Mutating a nanobody against a Haladaptatus DUF7344 protein

We start with a 115-residue nanobody resting against a stretch of strands and loops on its target, a DUF7344 domain-containing protein from Haladaptatus. Residues are numbered sequentially along each chain, without an antibody scheme.

Target: MPTLDNIDTPAPSVIFSTLASSRRRLVLRQLIEHGPSLTVPTLAERIADQQSDTDQRRVFAQLHHSHLPKLEDSGIVRIEGDCVTLEEHADAIEPYLLLAERYDSMHEK

Starting nanobody: QVQLVESGGGLVQAGGSLRLSCAASGFTSSKYIMAWYRQAPGKEREWVAAIYPKDDLTKYADSVKGRFTISRDNAKNTVYLQMNSLKPEDTAVYYCYVAKGRHYWGQGTQVTVSA

A model of the two together, with the target as the first chain:
Amino acid sequence: MPTLDNIDTPAPSVIFSTLASSRRRLVLRQLIEHGPSLTVPTLAERIADQQSDTDQRRVFAQLHHSHLPKLEDSGIVRIEGDCVTLEEHADAIEPYLLLAERYDSMHEK
Amino acid sequence: QVQLVESGGGLVQAGGSLRLSCAASGFTSSKYIMAWYRQAPGKEREWVAAIYPKDDLTKYADSVKGRFTISRDNAKNTVYLQMNSLKPEDTAVYYCYVAKGRHYWGQGTQVTVSA
């Protein structure tokens, strides 16, 4: 019996865990808008600029030790050296990302 | 040795079409995400289009959706960018790109779109 390949679409729990962090949502938006590949230093610079956080070294460390490993474990990005590349099935996350971004703007006052 | 060689650029009138080619050597391009980026004078390099290994999934920057088509000929190890309905703002040097352990770029091909 042929088996449908469900690994092409991340499980809902993986999607929600991935999107729980505003930093990970910003990484994904950067890769969607400017990707499919960006370097970790570029991501750190852009995220620090967007969140008015001028300490790019702290953002770089947070990405390197926490957020990027989690994104890679979810299968949404691939990391090789300092290259972060959006994987092919990442399309599945974009509607959820958009919803999360809209929800954030509704509650930011 | 990874090498990317772009060709097909030139001068074209607004509304016209061009087809860019990126001949890849030193690796099997169908196993990697291949992309086109472009850079206009005085501006940052920007992503244009990408083609993915599995099922040749394609993705485009909003500014080119519906006008540009990326494709791949695996027998020739070559990636193409068909550019239709060209506008003056598409004027740039176009670069072929692959991430394979690090960034690899071609030398670029100039596209100039006159009003």

The binder's Ile33, Trp47 and Ala50 gather around the target's Pro36, while CDR2 lies along target residues 86 to 91 and CDR3 reaches Ser37, Thr39, Glu80 and Cys83. All the structures are computed, and so is every effect on binding; nothing is measured. Each trial mutates the best nanobody so far, which we call the parent.

The first trial, K59N, replaces a CDR2 lysine that forms a salt bridge with the target's Asp91. Predicted affinity decreases sharply, and the variant cannot be placed reliably on the target. Asparagine is shorter and uncharged, so the missing ion pair is the likely cause.

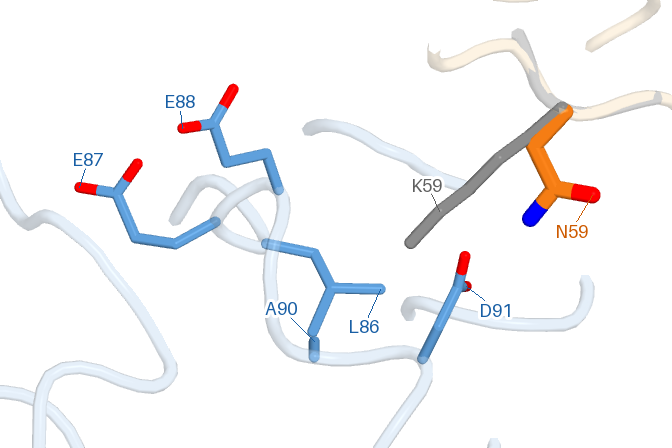
K59N near the target's Glu88 and Asp91, overlaid on the parent's pose, with the old side chain gray, the new one orange and target residues blue. Each close-up shows one of several predicted models, with close polar atoms joined by dashes; the text counts only contacts that most of the models share.

Trial 2 combines D55G, at a residue with no lasting target contact, and H103Q, at a histidine lying against the target's Thr39 and Cys83. The modelled interaction gets stronger, and this becomes the parent. Gln103 keeps only Thr39, while the binder's Ala99 picks up Cys83 and its Tyr52 picks up Pro36. A salt bridge from binder Glu44 to target Arg46 disappears. The interface seems to resettle, but we cannot credit either mutation separately.

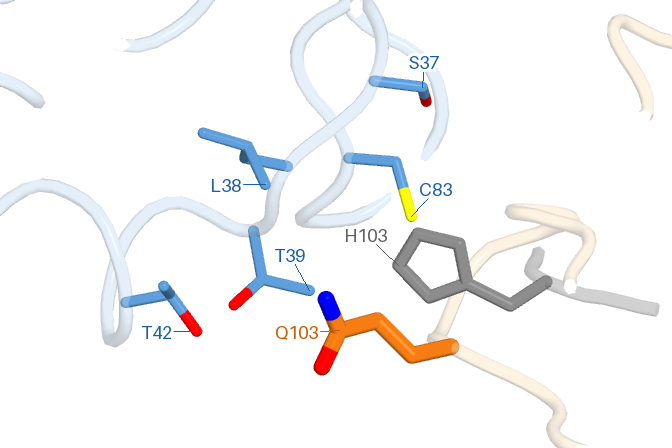
H103Q with the target's Thr39 and Cys83.

Trial 3 pairs I33V with Y52K. Ile33 touches the target's Pro36 and Thr85; Tyr52 leans on Pro36 and Glu88 and hydrogen-bonds to the Leu86 backbone. The result is a large predicted loss, with no dependable pose. A flexible lysine may be a poor substitute for a flat ring, though two things change at once.

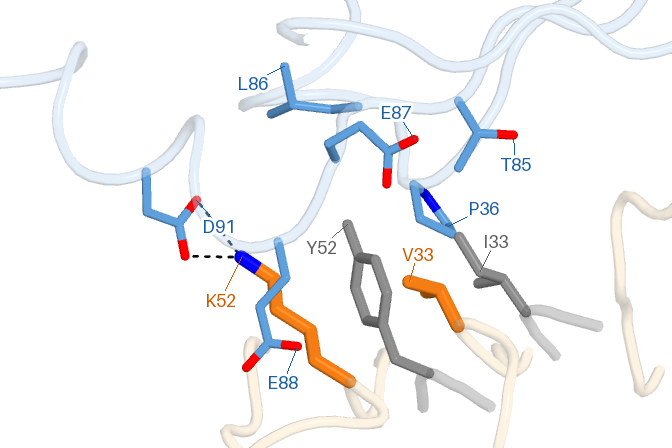
Y52K and I33V near the target's Pro36, Thr85, Leu86 and Glu88.

In trial 4, Y52N replaces that same tyrosine, and R102K an arginine that only grazes the target's Cys83. The pair is computed to be strongly unfavorable, leaving the binding position uncertain. Tyr52 has more contacts to lose, which makes it the likelier culprit.

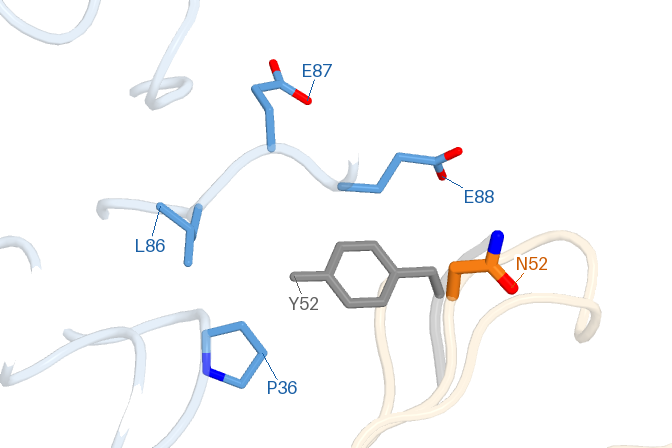
Y52N overlaid on the parent's pose, by the target's Pro36, Leu86 and Glu88.

Trial 5 makes I33V alone, taking one carbon from the CDR1 side chain that meets the target's Pro36 and Thr85. Predicted affinity increases greatly, and we carry valine forward. It keeps Thr85 and lets go of Pro36, perhaps relieving crowding there. This also points to Y52K as the trouble in trial 3.

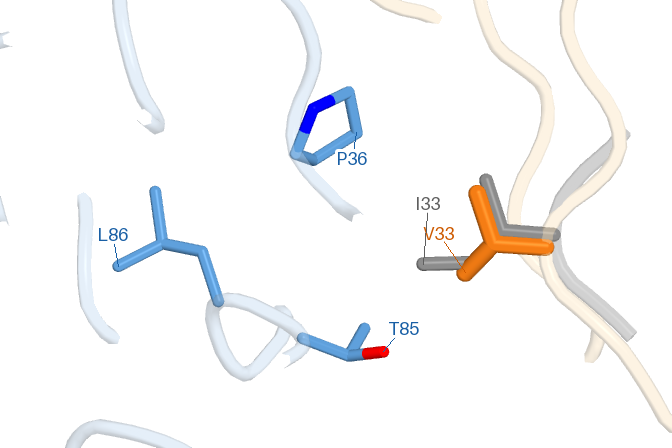
I33V beside the target's Pro36 and Thr85.

Trial 6 brings K54H, at a lysine brushing the target's Asp8 and Glu88, and A99F, at the alanine against Cys83. The modelled interaction gets much weaker, and no trustworthy pose emerges. Phenylalanine may not fit in an alanine's space, but losing a positive charge near two acids could also matter.

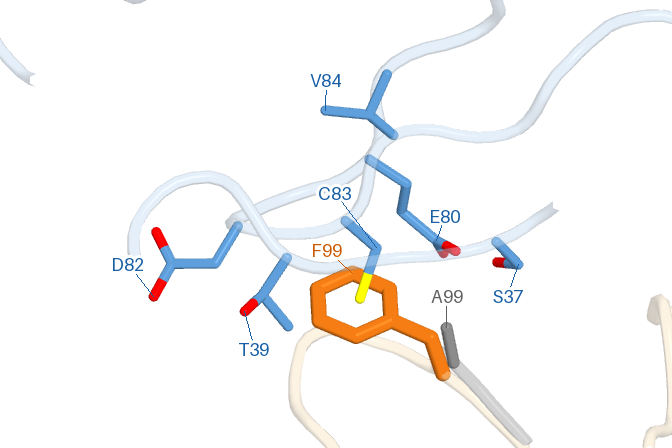
A99F overlaid on the parent's pose, near the target's Ser37 and Cys83.

In trial 7, V33F puts a ring where valine rests on the target's Thr85. This is predicted to weaken binding considerably. Phe33 touches more of the target, adding Pro36 and Ser37, but the binder's Tyr52 loses Pro36, its Tyr37 trades the His34 backbone for that of Ser37, and its Tyr97 moves its hydrogen bond off the Ser37 backbone. The extra bulk apparently disturbs the neighbors, consistent with valine faring better than isoleucine.

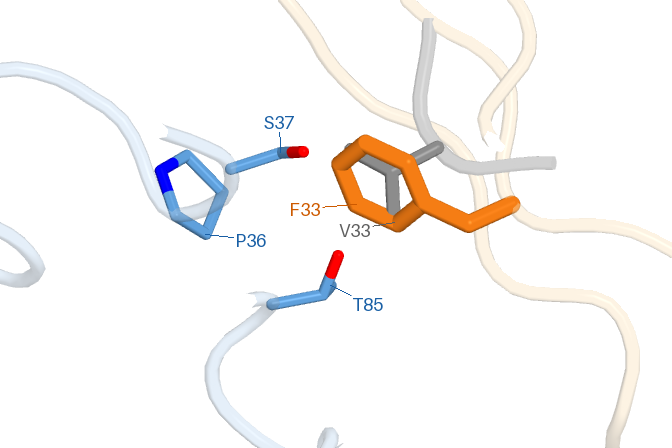
V33F among the target's Pro36, Ser37 and Thr85.

Trial 8, Y97H, changes a CDR3 tyrosine that lies against the target's Ser37 and hydrogen-bonds to its backbone. We get a predicted loss. Histidine hardly reaches Ser37, probably because it is shorter. Although the binder's Gln103 gains Cys83, its Tyr37, Tyr52 and Gly101 lose their contacts with His34, Pro36 and Asp82, respectively.

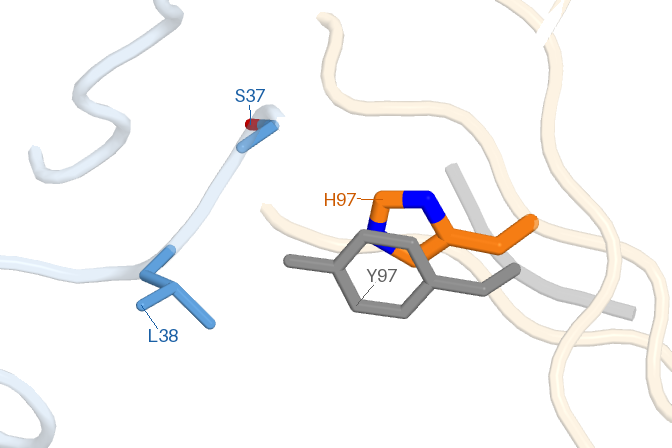
Y97H next to the target's Ser37 and Leu38.

Trial 9 combines K59E, at the salt bridge to the target's Asp91, with G101R, at a glycine whose backbone hydrogen-bonds to Glu80 and Asp82. Together they are computed to be highly unfavorable, with no convincing pose. Glutamate would face a like charge, and arginine may crowd the close backbone contact; either could suffice.

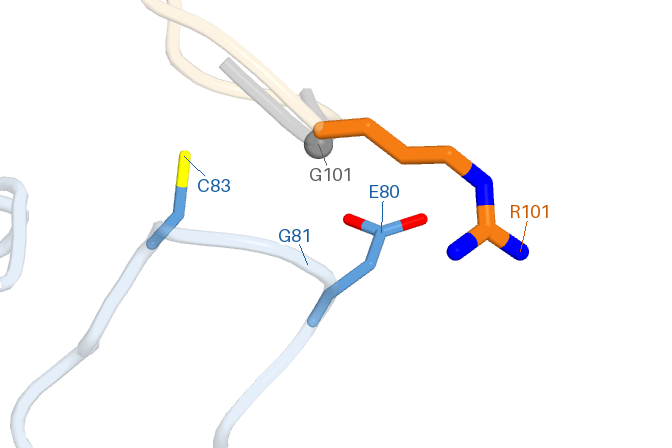
G101R overlaid on the parent's pose, near the target's Glu80 and Cys83.

With G101S, trial 10 adds just a small side chain to that glycine beside the target's Glu80 and Asp82. Predicted affinity decreases. Both hydrogen bonds go, and serine only skims Glu80, Asp82 and Cys83. Glycine probably allows a closeness, or a backbone shape, that serine cannot match.

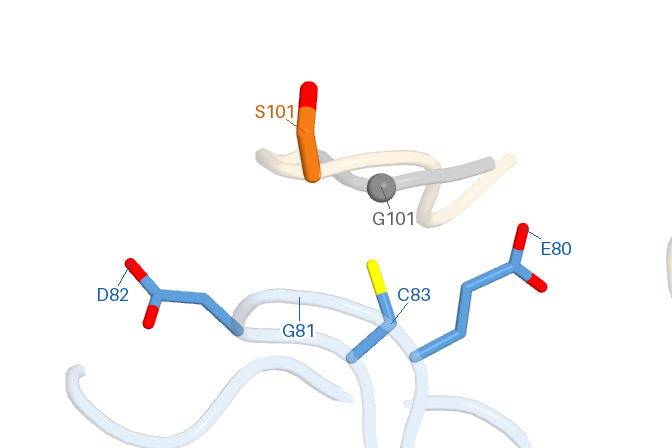
G101S with the target's Glu80, Asp82 and Cys83.

Trial 11 joins Y32N, at a CDR1 tyrosine lightly touching the target's Glu80, with Y52F, at the tyrosine that now contacts Pro36, Leu86 and Glu88 and bonds to the Leu86 backbone. The predicted loss is large, and the nanobody sits differently. Phe52 meets the target's Ile32 and Leu86, while Asn32 grazes Glu88. Losing Tyr52's hydroxyl may loosen an anchor, but Y32N could be responsible too.

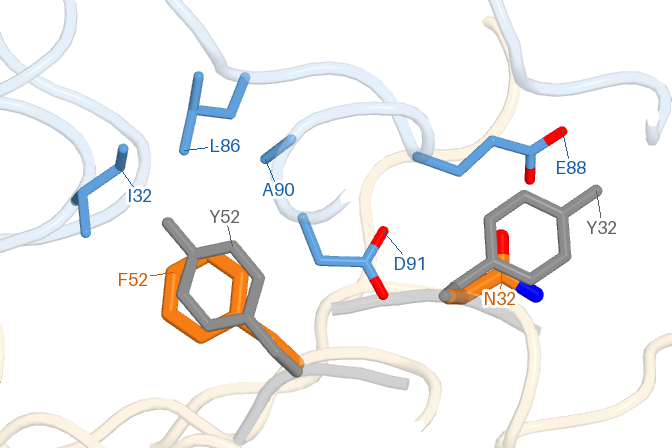
Y52F and Y32N near the target's Ile32, Leu86 and Glu88, with the parent overlaid on the new pose.

Trial 12 is Y32S alone, again at the tyrosine that scarcely meets the target's Glu80. The modelled interaction gets far weaker. Serine makes no persistent contact. The binder's Tyr37 loses its bond to the His34 backbone, while Val33 gains Pro36 and Tyr97 gains a bond to Ser37. These contacts hardly explain so large an effect; the ring may support the nanobody's own loops.

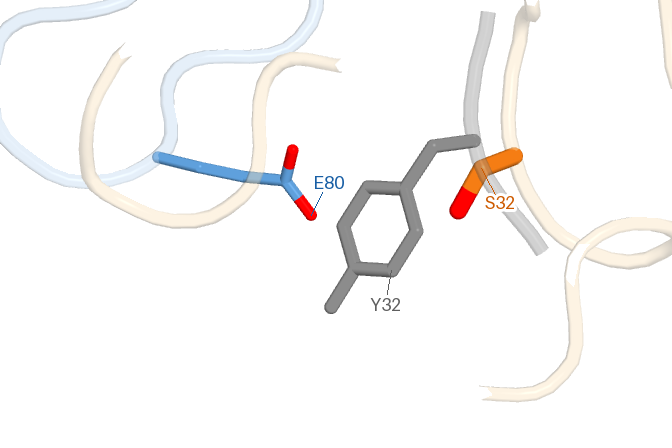
Y32S near the target's Glu80.

In trial 13, Y32T and Y52N replace both tyrosines, the one near the target's Glu80 and the one spanning Pro36, Leu86 and Glu88. This is predicted to weaken binding severely, and no pose is reliable. Two rings give way to small polar groups, and given trial 12, the change at position 32 might be enough.

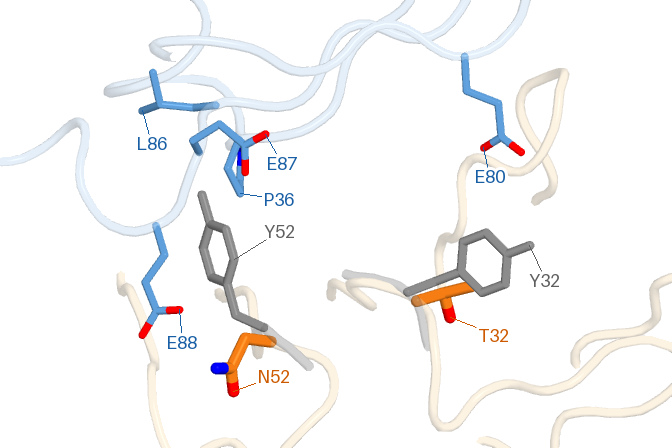
Y52N and Y32T overlaid on the parent's pose, near the target's Pro36, Glu80 and Leu86.

Trial 14, L57I, rearranges the branching of a CDR2 side chain lying on the target's Glu88. Predicted affinity is essentially unchanged, so the parent stays. Isoleucine keeps that contact. The binder's Val33 and Tyr52 gain Ser37 and Glu87, and Lys59 bonds to the Glu88 backbone, but Gly101 loses both hydrogen bonds. These shifts may simply cancel.

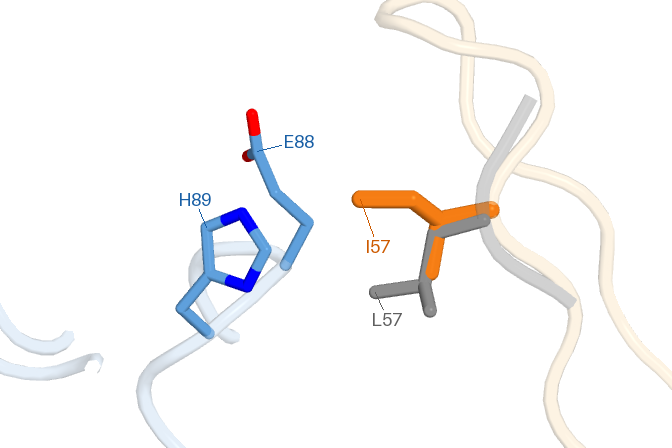
L57I beside the target's Glu88 and His89.

Trial 15, Q103E, puts a charge on the glutamine that rests against the target's Thr39. The change is computed to be about neutral, and we keep glutamine. Glutamate holds that contact and adds hydrogen bonds to Thr39 and Thr42. The cost of drawing a charge out of water may offset them.

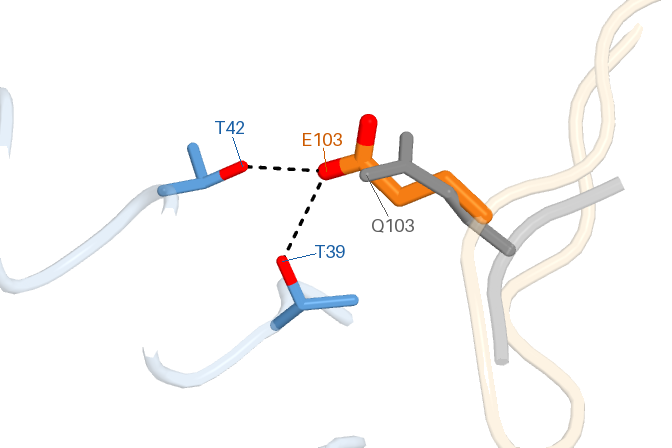
Q103E with the target's Thr39 and Thr42.

In trial 16, Y52I replaces the tyrosine bonded to the target's Leu86 backbone, and K59I the lysine paired with Asp91. Predicted affinity decreases steeply, with no credible placement of the binder. Isoleucine's side chain can make neither the hydrogen bond nor the salt bridge, and hydrophobic bulk seems not to compensate.

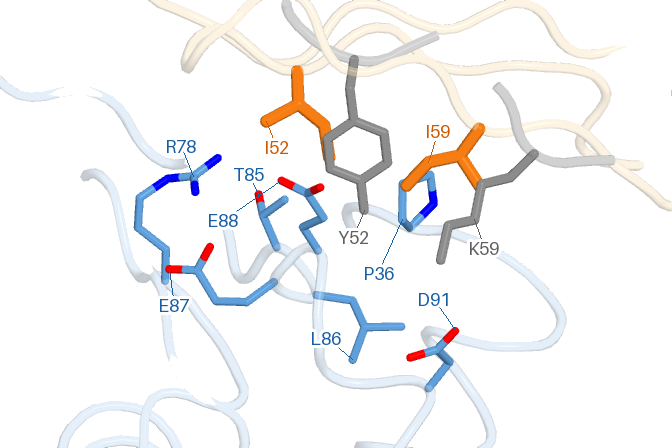
Y52I and K59I near the target's Pro36, Leu86, Glu88 and Asp91.

Trial 17 makes L57K and A99S, at residues touching the target's Glu88 and Cys83, respectively. The outcome is a heavy predicted loss. Yet both contacts survive, Lys57 adds a salt bridge to Asp91, and Ser99 adds a hydrogen bond to Ser37. The binder's Gly101 does lose its bond to Glu80. Contacts alone explain this poorly; burying more polar groups may cost more than their bonds return.

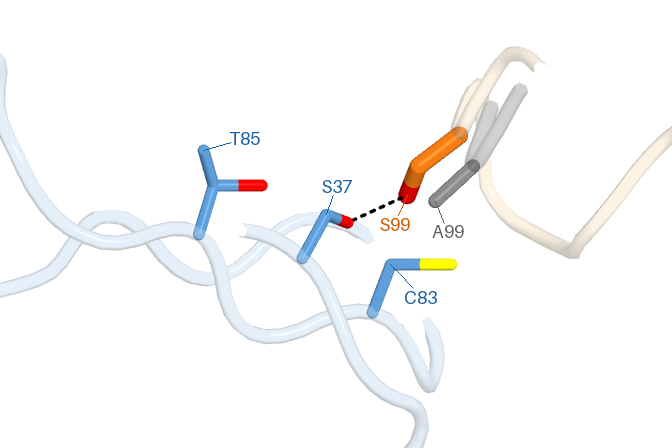
A99S near the target's Ser37 and Cys83.

Trial 18 changes two alanines, with A50S against the target's Pro36 and A99Q against Cys83. The modelled interaction gets much weaker, and the pose is left in doubt. Both sites may prefer something small and nonpolar, though we cannot separate them.

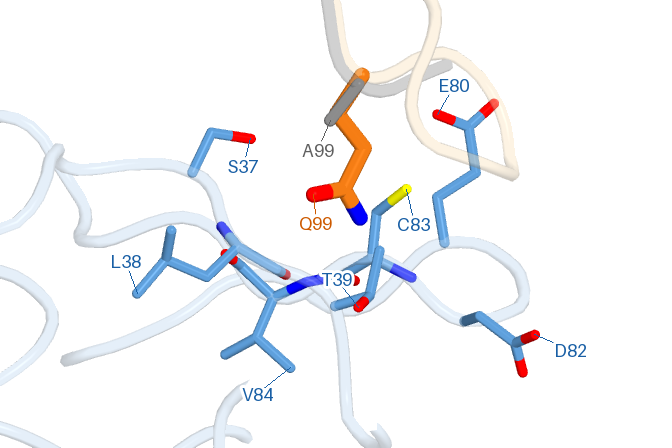
A99Q overlaid on the parent's pose, near the target's Ser37, Thr39 and Cys83.

The best design overall is therefore that of trial 5, carrying I33V, D55G and H103Q. Its interface is modelled with confidence, and it represents a large predicted gain over the start.

Final nanobody: QVQLVESGGGLVQAGGSLRLSCAASGFTSSKYVMAWYRQAPGKEREWVAAIYPKGDLTKYADSVKGRFTISRDNAKNTVYLQMNSLKPEDTAVYYCYVAKGRQYWGQGTQVTVSA

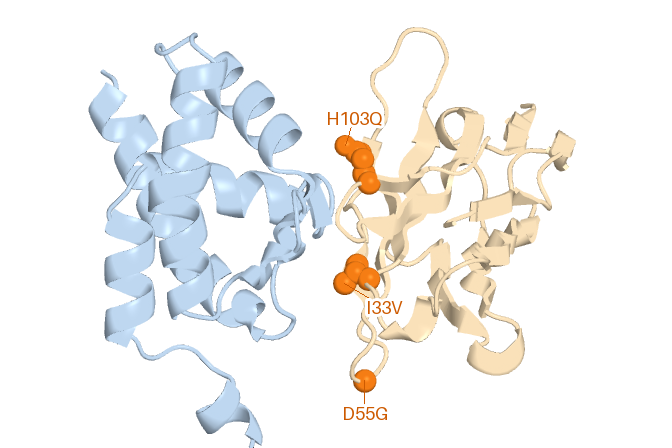
The final complex, with the target pale blue, the binder pale orange and the side chains that differ from the start as orange spheres.

So what does this target want from a binder? The predictions favor a close fit around its Pro36, lined by the binder's Trp47, Ala50 and Tyr52, with a compact valine at position 33 against Thr85. They favor Lys59 opposite the target's Asp91, Tyr97 reaching the Ser37 backbone, and Gly101 beside Glu80 and Asp82. The binder's Tyr32 is worth keeping despite its slight contact. Tyr52, Ala50 and Ala99 look worth keeping too, though they only ever change alongside other residues. There is latitude at position 57, for leucine or isoleucine, and at 103, for glutamine or glutamate. The predictions argue against bulk at 33, a side chain at 101, shrinking the interface tyrosines and removing the positive charge at 59. Extra hydrogen bonds and salt bridges do not by themselves bring a predicted gain here.